# Mutations in a nanobody designed against a DUF2914 domain

The target is a DUF2914 domain-containing protein from a candidate division KSB1 bacterium.

Target sequence: MKQLSVLALLGLALLTHSPAAAQEADSIRINRLVICTAVVDREPSGEATEFDATTPMLYCFTELDGAEGEVTHAWFQGDSLRSEVKLNKGRTGRWRTWSSKTMATEATGAWKVEVRDAAGHVLKSVHFTFGKTE

Starting nanobody, numbered sequentially along the chain: EVQLVESGGGLVQPGGSLRLSCAASGSISGIKVTAWYRQAPGKGRELVAGITNDGRIFYADSVKGRFTISRDNAKNTLYLQMNSLRPEDTAVYYCAFILQSGDDDGPRDYWGQGTLVTVSS

Computed backbone of the complex, before any changes:
């Protein structure tokens, strides 16, 4: 073993115990990402990828894992950003959080929600259709 | 803690009217939609009428023209005037105050405990 193992070994051992796990615990991962019509008892209800234009409101539900931190749900109609909702992941480990969006009757077409980290990187996205597409 | 209390349900003959009220206790910020839902026996909970925070009103097709939703923002109270009631309107009616977001620790959408409306001859 190398000569730096003396007293720095205690500090280095702490680093070697934690470095990969700490880095992995510092990242946010997405276990579930769905669009739904309600969130009941912290679980999505009415999950779908296509929704009737008479639906006045939709939810984007995320189950996160990993570190605490901020995430954002960015709601797009086509390529146009319509809403950003900042959310807080309040503890390490599994965390459920969701945003809601009121849907105008005319807002038909293809939609997506991007889930972004605090630095603005897209972690995952989900697509859905609002209103009838023949 | 915020609490929603519905009132105004009851037994009424077909063609009759009822007015439901939903009073919110406490200060509620961040509400995006205030709405009435209903649940008939053996069915899922369905939206009946709603008001967005910018004032847009929505009605389910089955109640349009017969029901009128309104709210009194100063009192944090939501109303549903139900006219020309039919047996198929029989259900437990719930008010809901829907937030922009929620999470495991809260806040979450607020729901009342429900008020029963029975339309029967």
């Amino acid at each position: 073993m190398k000569q730096l193992s003396v007293l720095a070994l205690l500090g280095l051992a702490l680093l070697t115990h934690s470095p990969a796990a700490a880095q992995e615990a510092d990242s946010i991962r997405i276990n579930r990402l769905v669009i739904c019509t309600a969130v009941v008892d912290r679980e999505p209800s009415g999950e779908a990828t296509e929704f009737d234009a008479t639906t006045p409101m939709l939810y984007c539900f995320t189950e996160l894992d990993g570190a605490e931190g901020e995430v954002t749900h960015a709601w797009f109609q086509g390529d146009s950003l319509r809403s950003e909702v900042k959310l807080n992941k309040g503890r390490t480990g599994r965390w459920r959080t969701w945003s809601s969006k009121t849907m105008a009757t005319e807002a038909t077409g293809a939609w997506k929600v991007e889930v972004r980290d605090a630095a603005g990187h897209v972690l995952k996205s989900v697509h859905f259709t609002f209103g009838k597409t023949e | 803690e915020v609490q929603l209390v519905e009132s105004g349900g009851g037994l009424v003959q077909p063609g009759g009217s009822l007015r439901l009220s939903c009073a919110a206790s406490g200060s509620i910020s961040g509400i995006k939609v205030t709405a009435w839902y209903r649940q008939a026996p053996g069915k899922g909970r369905e939206l009946v009428a709603g008001i967005t925070n910018d004032g847009r009103i929505f009605y389910a097709d089955s109640v349009k023209g017969r029901f009128t939703i309104s709210r009194d923002n100063a009192k944090n109270t939501l109303y549903l005037q139900m006219n020309s009631l039919r047996p198929e309107d029989t259900a437990v009616y719930y008010c809901a105050f829907i937030l922009q977001s929620g999470d495991d620790d809260g806040p979450r959408d607020y729901w009342g405990q429900g008020t029963l409306v029975t339309v029967s001859s």

All structures and changes in binding described here are computational predictions, not experimental observations.

Step 1. R56Y in the binder's CDR2 and R108P in its CDR3 together rank far lower than the starting design. R56 only grazes the target, whereas R108 lies against target R42 and W98, despite sharing a positive charge with the former. The variant yields no reliable bound structure, so its contacts cannot be read. Proline may distort CDR3, but the tyrosine could also be responsible. Neither mutation is kept.

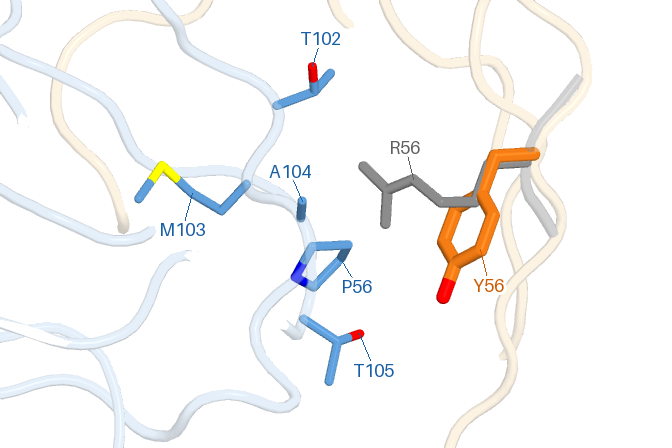
R56Y, overlaid on the earlier design's pose near target P56, T102, M103, A104 and T105, with the old side chain gray, the new one orange and target residues blue. Throughout, dashed lines are the polar contacts of just the one model drawn; some don't hold up in repeat predictions, and the text doesn't count them.

Step 2. Q100F, in CDR3, is predicted to be neutral. The glutamine rests against target V85, and its backbone hydrogen-bonds to target S100 in a β-strand. Phenylalanine makes only glancing contact with target S99 and S100, and the backbone bond from neighbouring binder L99 also disappears. Elsewhere, binder K32 and Y37 gain hydrogen bonds to target S100 and Y59, respectively, which may offset the losses. The starting design remains the best so far.

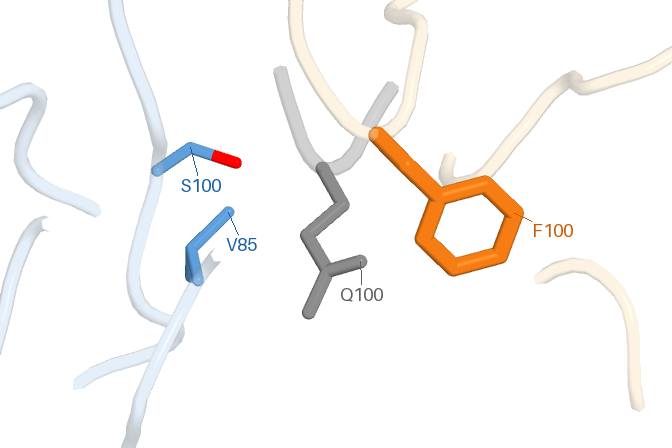
Q100F beside target V85 and S100.

Step 3. With D103S in CDR3, the design is predicted to bind more tightly. Serine sits against the target's strand residues W95 and T97 just as aspartate does, so the contacts alone do not explain the gain. One possibility is that the aspartate pays to shed water without finding a charged partner, a cost that a small neutral side chain largely avoids. This variant becomes the best design so far.

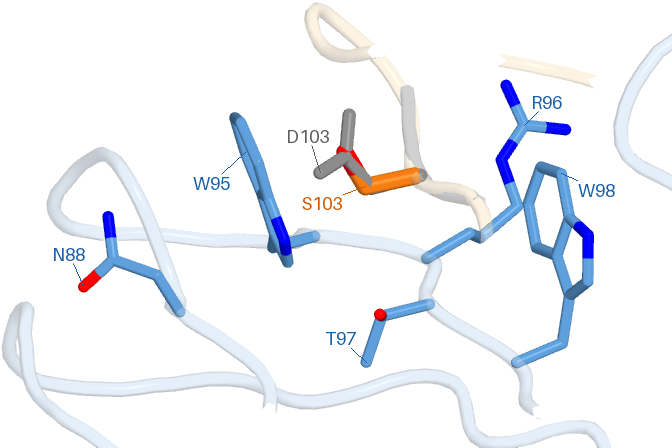
D103S among target N88, W95, R96, T97 and W98.

Step 4. The pair F58L in CDR2 and G102D in CDR3 leaves the modelled interaction about as strong as before. Leucine gives up the phenylalanine's contact with the target's loop residue P56 and only brushes target T102. Aspartate preserves the glycine's backbone hydrogen bonds to target T97 and W98 and adds packing against W98. Meanwhile, binder R108 leaves that tryptophan and binder D109 loses its hydrogen bond to target Y59, while framework residues Y37 and L47 gain contacts. Gains and losses may cancel, and the pair is not carried forward.

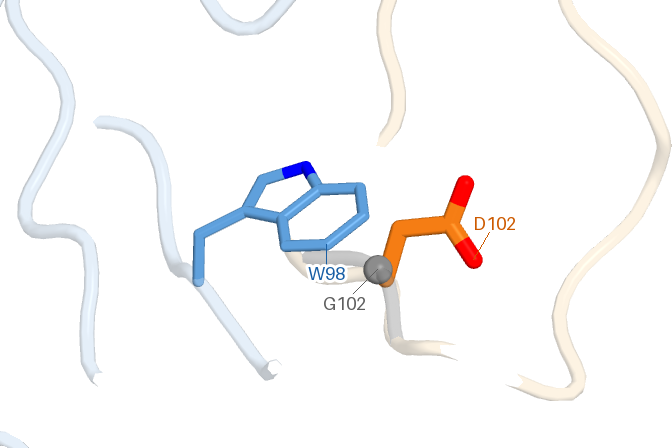
G102D next to target W98.

Step 5. I98F, in CDR3, ranks lower than the best design so far. Isoleucine lies against both M57 and Y59, which sit on one target strand. Phenylalanine retains only the methionine contact, and binder R45 also loses its packing on target V40. Both side chains are hydrophobic, so shape is the likely difference: a flat, rigid ring seems to suit this spot less well than a compact branched chain. Isoleucine stays.

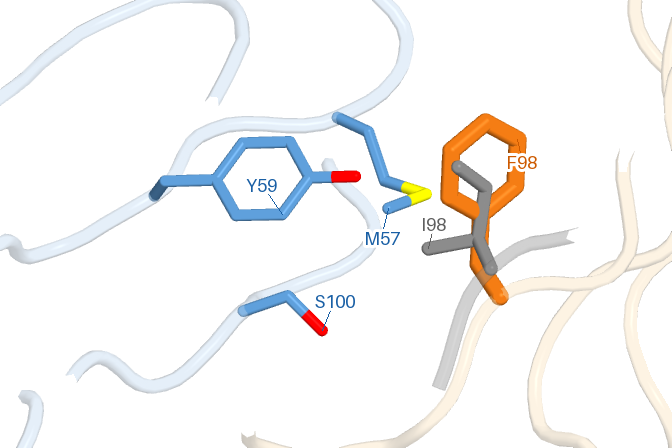
I98F with target M57, Y59 and S100.

Step 6. The modelled interaction gets weaker with D109H, in CDR3. Aspartate forms a hydrogen bond with target Y59, as a carboxylate readily does with a tyrosine hydroxyl. Histidine replaces that bond with packing against target Y59 and W98, while binder R108 loses its own contact with W98. The added aromatic contact apparently does not repay these losses, and aspartate is retained.

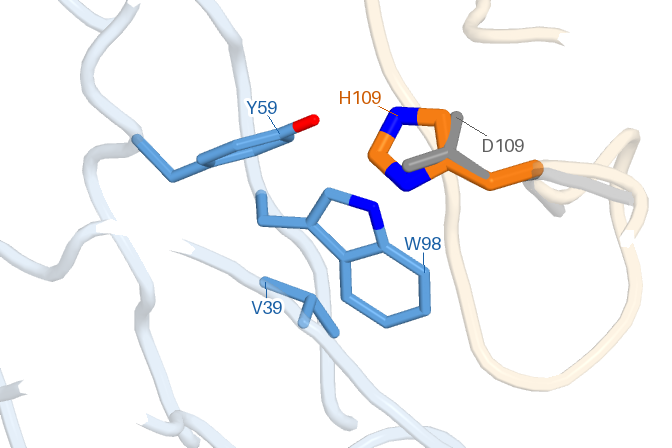
D109H near target V39, Y59 and W98.

Step 7. S103G and D105L, both in CDR3, are together predicted to be neutral. Glycine trades the serine's packing on target W95 and T97 for marginal contacts. Leucine stays against W95 but cannot form the aspartate's salt bridge with the target's loop residue R91. Either these interactions contribute little, or a hydrophobic side chain on the tryptophan makes up for them. The design from step 3 remains the best so far.

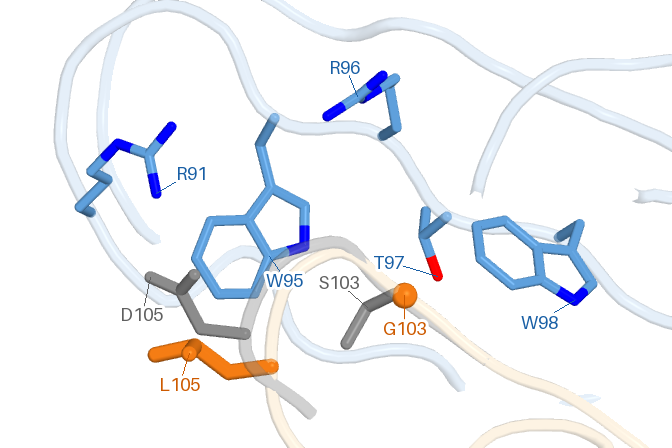
S103G and D105L with target R91, W95, R96, T97 and W98.

Step 8. Combining S103M and D109M in CDR3 is predicted to be strongly deleterious. M103 no longer packs on target W95 and only skims N88 and T97, suggesting that a long side chain fits poorly there. M109 lies against target V39 and Y59 but lacks the hydrogen bond to the tyrosine. Binder D104 also loses a salt bridge with target R91, and binder R108 parts from target R42 and W98. The disturbance extends across the loop and cannot be assigned to one methionine. Both are discarded.

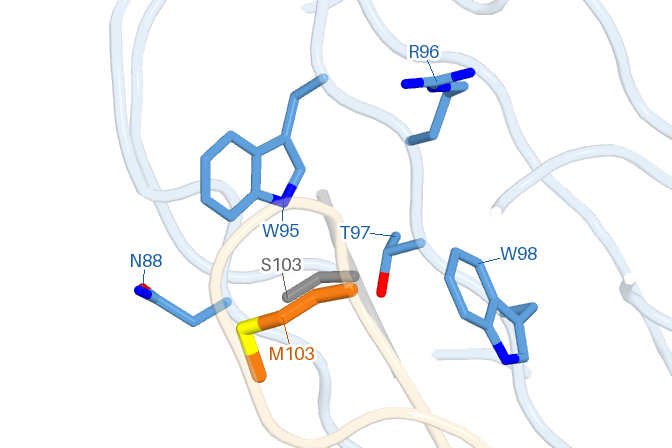
S103M among target N88, W95, R96, T97 and W98.

Step 9. L99P, in CDR3, ranks about level with the best design so far. Leucine engages the target through a backbone hydrogen bond to S100, and proline keeps it. Since proline has no amide hydrogen, the bond presumably uses the carbonyl oxygen, which both residues offer. Binder R108 loses its packing on target R42 and W98 with little apparent cost. Leucine stays in place.

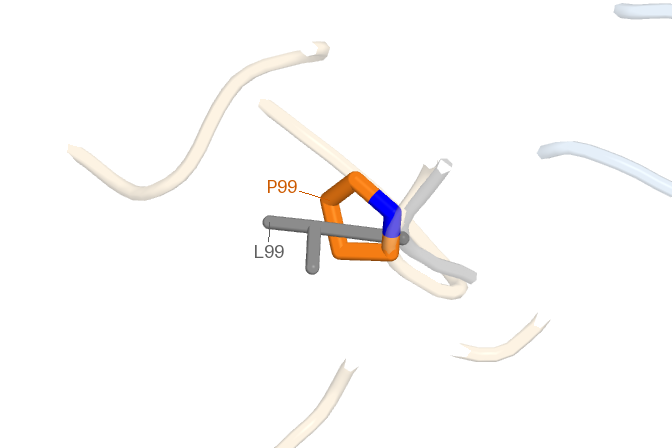
L99P, with no target residue close enough to be drawn.

Step 10. A variant carrying G102F and D104E in CDR3 ranks far lower. In the best design so far, G102 pairs its backbone with target W98. D104 pairs with the backbone of target R96, packs against W95 and R96, and forms salt bridges with R91 and R96. No dependable complex is predicted for the variant. A bulky ring or a longer acid could upset this close fit along the strand, but their effects cannot be separated, and neither is adopted.

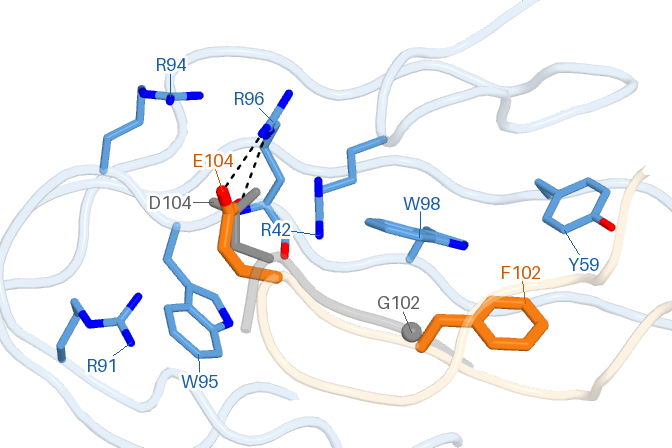
D104E and G102F with target R42, Y59, R91, R94, W95, R96 and W98.

Step 11. With F58I in CDR2 and Q100A in CDR3, the modelled interaction gets much stronger. Isoleucine gives up the contact with target P56 and only just reaches T102. Alanine keeps the backbone hydrogen bonds to target S100, so these do not need the glutamine side chain. Elsewhere, binder K32 gains a hydrogen bond to the backbone of target S100, and framework residues R45 and L47 gain packing on target A38 and M57, respectively. Smaller side chains may let the binder settle more closely, although neither mutation is tested alone. Both enter the new best design so far.

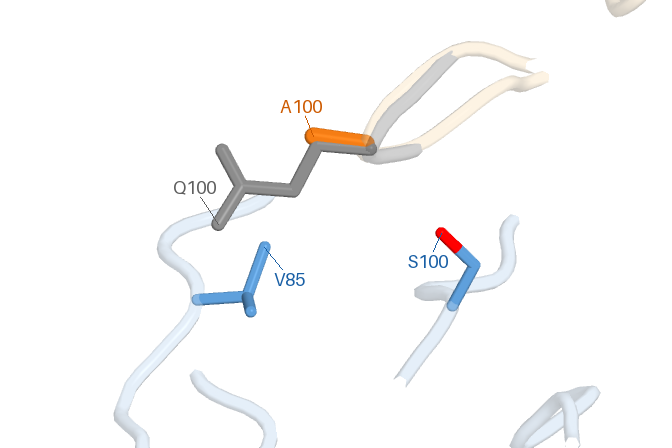
Q100A beside target V85 and S100.

Step 12. K32Y in CDR1 and R108Q in CDR3 are jointly predicted to be beneficial. The lysine touches target M57 and hydrogen-bonds to S100. Tyrosine keeps the M57 contact, extends its packing to target K101 and T102, and hydrogen-bonds to T102 instead. Glutamine preserves the arginine's packing on target R42 and W98 without placing a positive charge beside R42. The backbones of binder S103 and G106 now hydrogen-bond to that target arginine, and binder I58 packs on target T102. Broader packing and relief of repulsion are both plausible contributors, and the pair is carried forward.

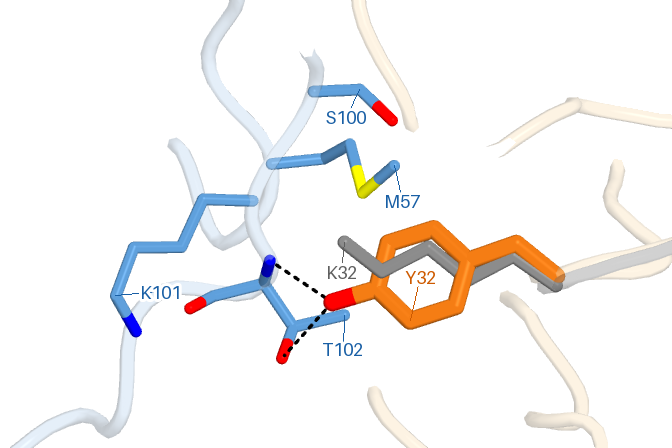
K32Y with target M57, S100, K101 and T102.

Step 13. The design is predicted to bind more weakly with V33I in CDR1 and R56Q in CDR2. Isoleucine contacts target M57 as valine does, while glutamine loses the arginine's faint contact with target T102. The clearer change is at binder Y32, which loses its packing on target K101 and its hydrogen bonds to T102. The larger neighbour may displace the tyrosine, though an effect of R56Q cannot be excluded. V33 and R56 are retained.

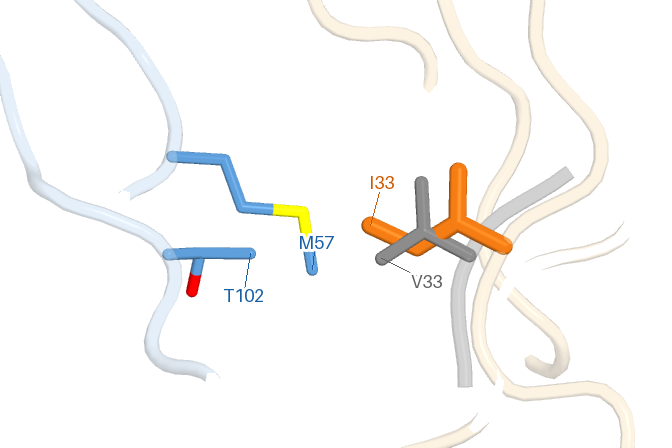
V33I near target M57 and T102.

Step 14. S103G and D109P, both in CDR3, make the modelled interaction much weaker. Glycine keeps the backbone bond to target R42 but loses the packing on W95 and T97. Proline makes no lasting target contact, forfeiting both the hydrogen bond and the packing on target Y59. Binder D104 and D105 also lose their salt bridges with target R91. Because S103G is tolerated in step 7, proline is the likelier cause, though the surrounding sequence differs. Neither mutation is kept.

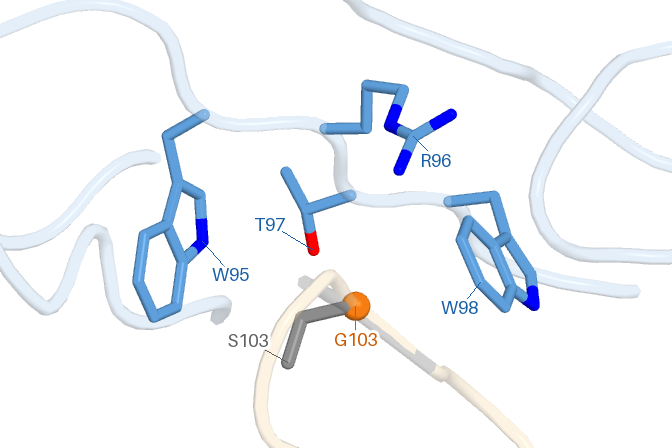
S103G beside target W95, R96, T97 and W98.

Step 15. D104L together with Q108N, both in CDR3, ranks lower. Leucine maintains the backbone pairing with target R96 and the packing on W95, and gains a backbone bond to R42, but it cannot form the salt bridges with R91 and R96. The shorter asparagine still reaches target W98 but no longer packs on R42, and binder S103 and G106 lose their bonds to that arginine. Poorer engagement of the target's arginines probably explains the decline. The design from step 12 remains the best so far.

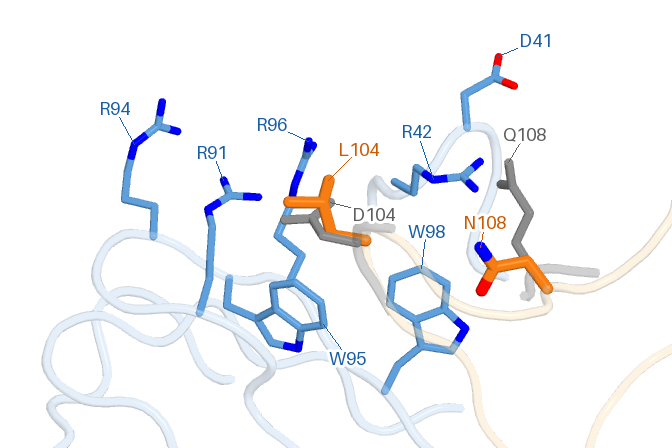
D104L and Q108N with target D41, R42, R91, R94, W95, R96 and W98.

Step 16. The CDR3 mutations L99T and D104E are predicted to weaken binding greatly. Threonine loses the backbone bond to target S100. Glutamate keeps the backbone pairing and salt bridge with target R96, but not the bridge with R91. The binder shifts on the target, and although its A100 and S101 find new contacts, its Y32 loses packing on target M57 and K101 and the bond to the T102 backbone. Conserving the charge at position 104 may not be enough, although threonine could also drive the shift. The pair is dropped.

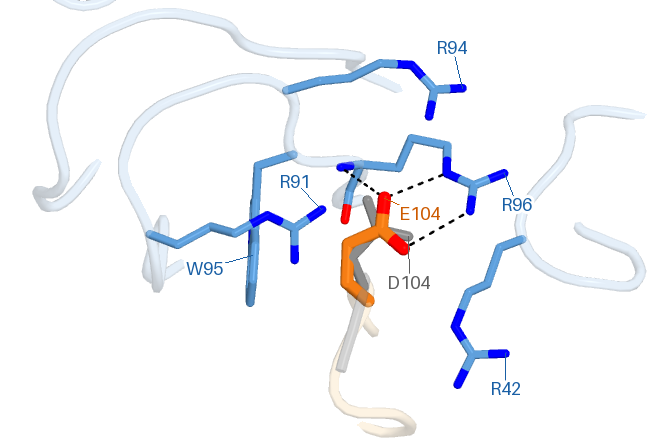
D104E among target R42, R91, R94, W95 and R96.

Step 17. I98G and S103D, both in CDR3, rank far lower in combination. Glycine removes the side chain that rests on target M57 and may loosen the loop. Aspartate restores the charge against target W95 and T97, reversing the gain of step 3. Both changes plausibly contribute, but no trustworthy bound structure emerges to show how. Neither is kept.

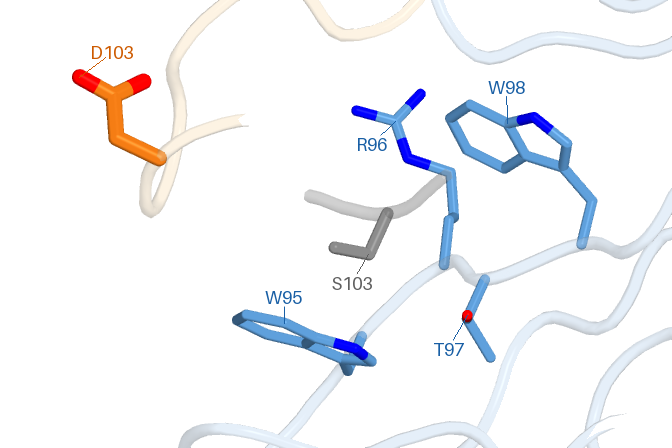
S103D, overlaid on the earlier design's pose beside target W95, R96, T97 and W98.

The best design overall is that of step 12, carrying K32Y, F58I, Q100A, D103S and R108Q. It ranks far higher than the starting design, and its interface is predicted with confidence.

Final sequence: EVQLVESGGGLVQPGGSLRLSCAASGSISGIYVTAWYRQAPGKGRELVAGITNDGRIIYADSVKGRFTISRDNAKNTLYLQMNSLRPEDTAVYYCAFILASGSDDGPQDYWGQGTLVTVSS

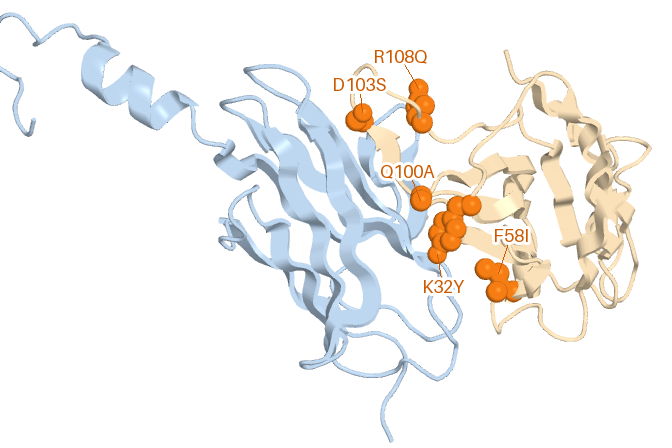
The whole final complex, with the target pale blue, the binder pale orange and the side chains that differ from the start shown as orange spheres.

The predictions favor a binder whose CDR3 runs along the target strand from W95 to S100, pairing backbone to backbone through binder positions 100, 102 and 104. Small residues suit this stretch, with alanine at 100, glycine at 102 and serine at 103, although aspartate at 102 and glycine at 103 each appear in a neutral pair. Aspartate is favored at binder 104, between target R91 and R96, and at binder 109, where it hydrogen-bonds to target Y59. The charge at binder 105 seems less important. Around target M57, the preferred binder residues are a branched isoleucine at 98, valine at 33 and a tyrosine at 32 that also reaches target T102. Isoleucine at binder 58 packs on that same threonine, and a neutral glutamine at binder 108 suits target R42 and W98. The support for positions 32, 33, 58, 104 and 108, and for alanine at 100, comes only from paired mutations.

Tested singly, the binder residues that the predictions disfavor are phenylalanine at 98, aspartate at 103 and histidine at 109. With less certainty, they also argue against glycine at 98, bulky side chains at 102 or 103, a longer or uncharged residue at 104, and proline at 108 or 109.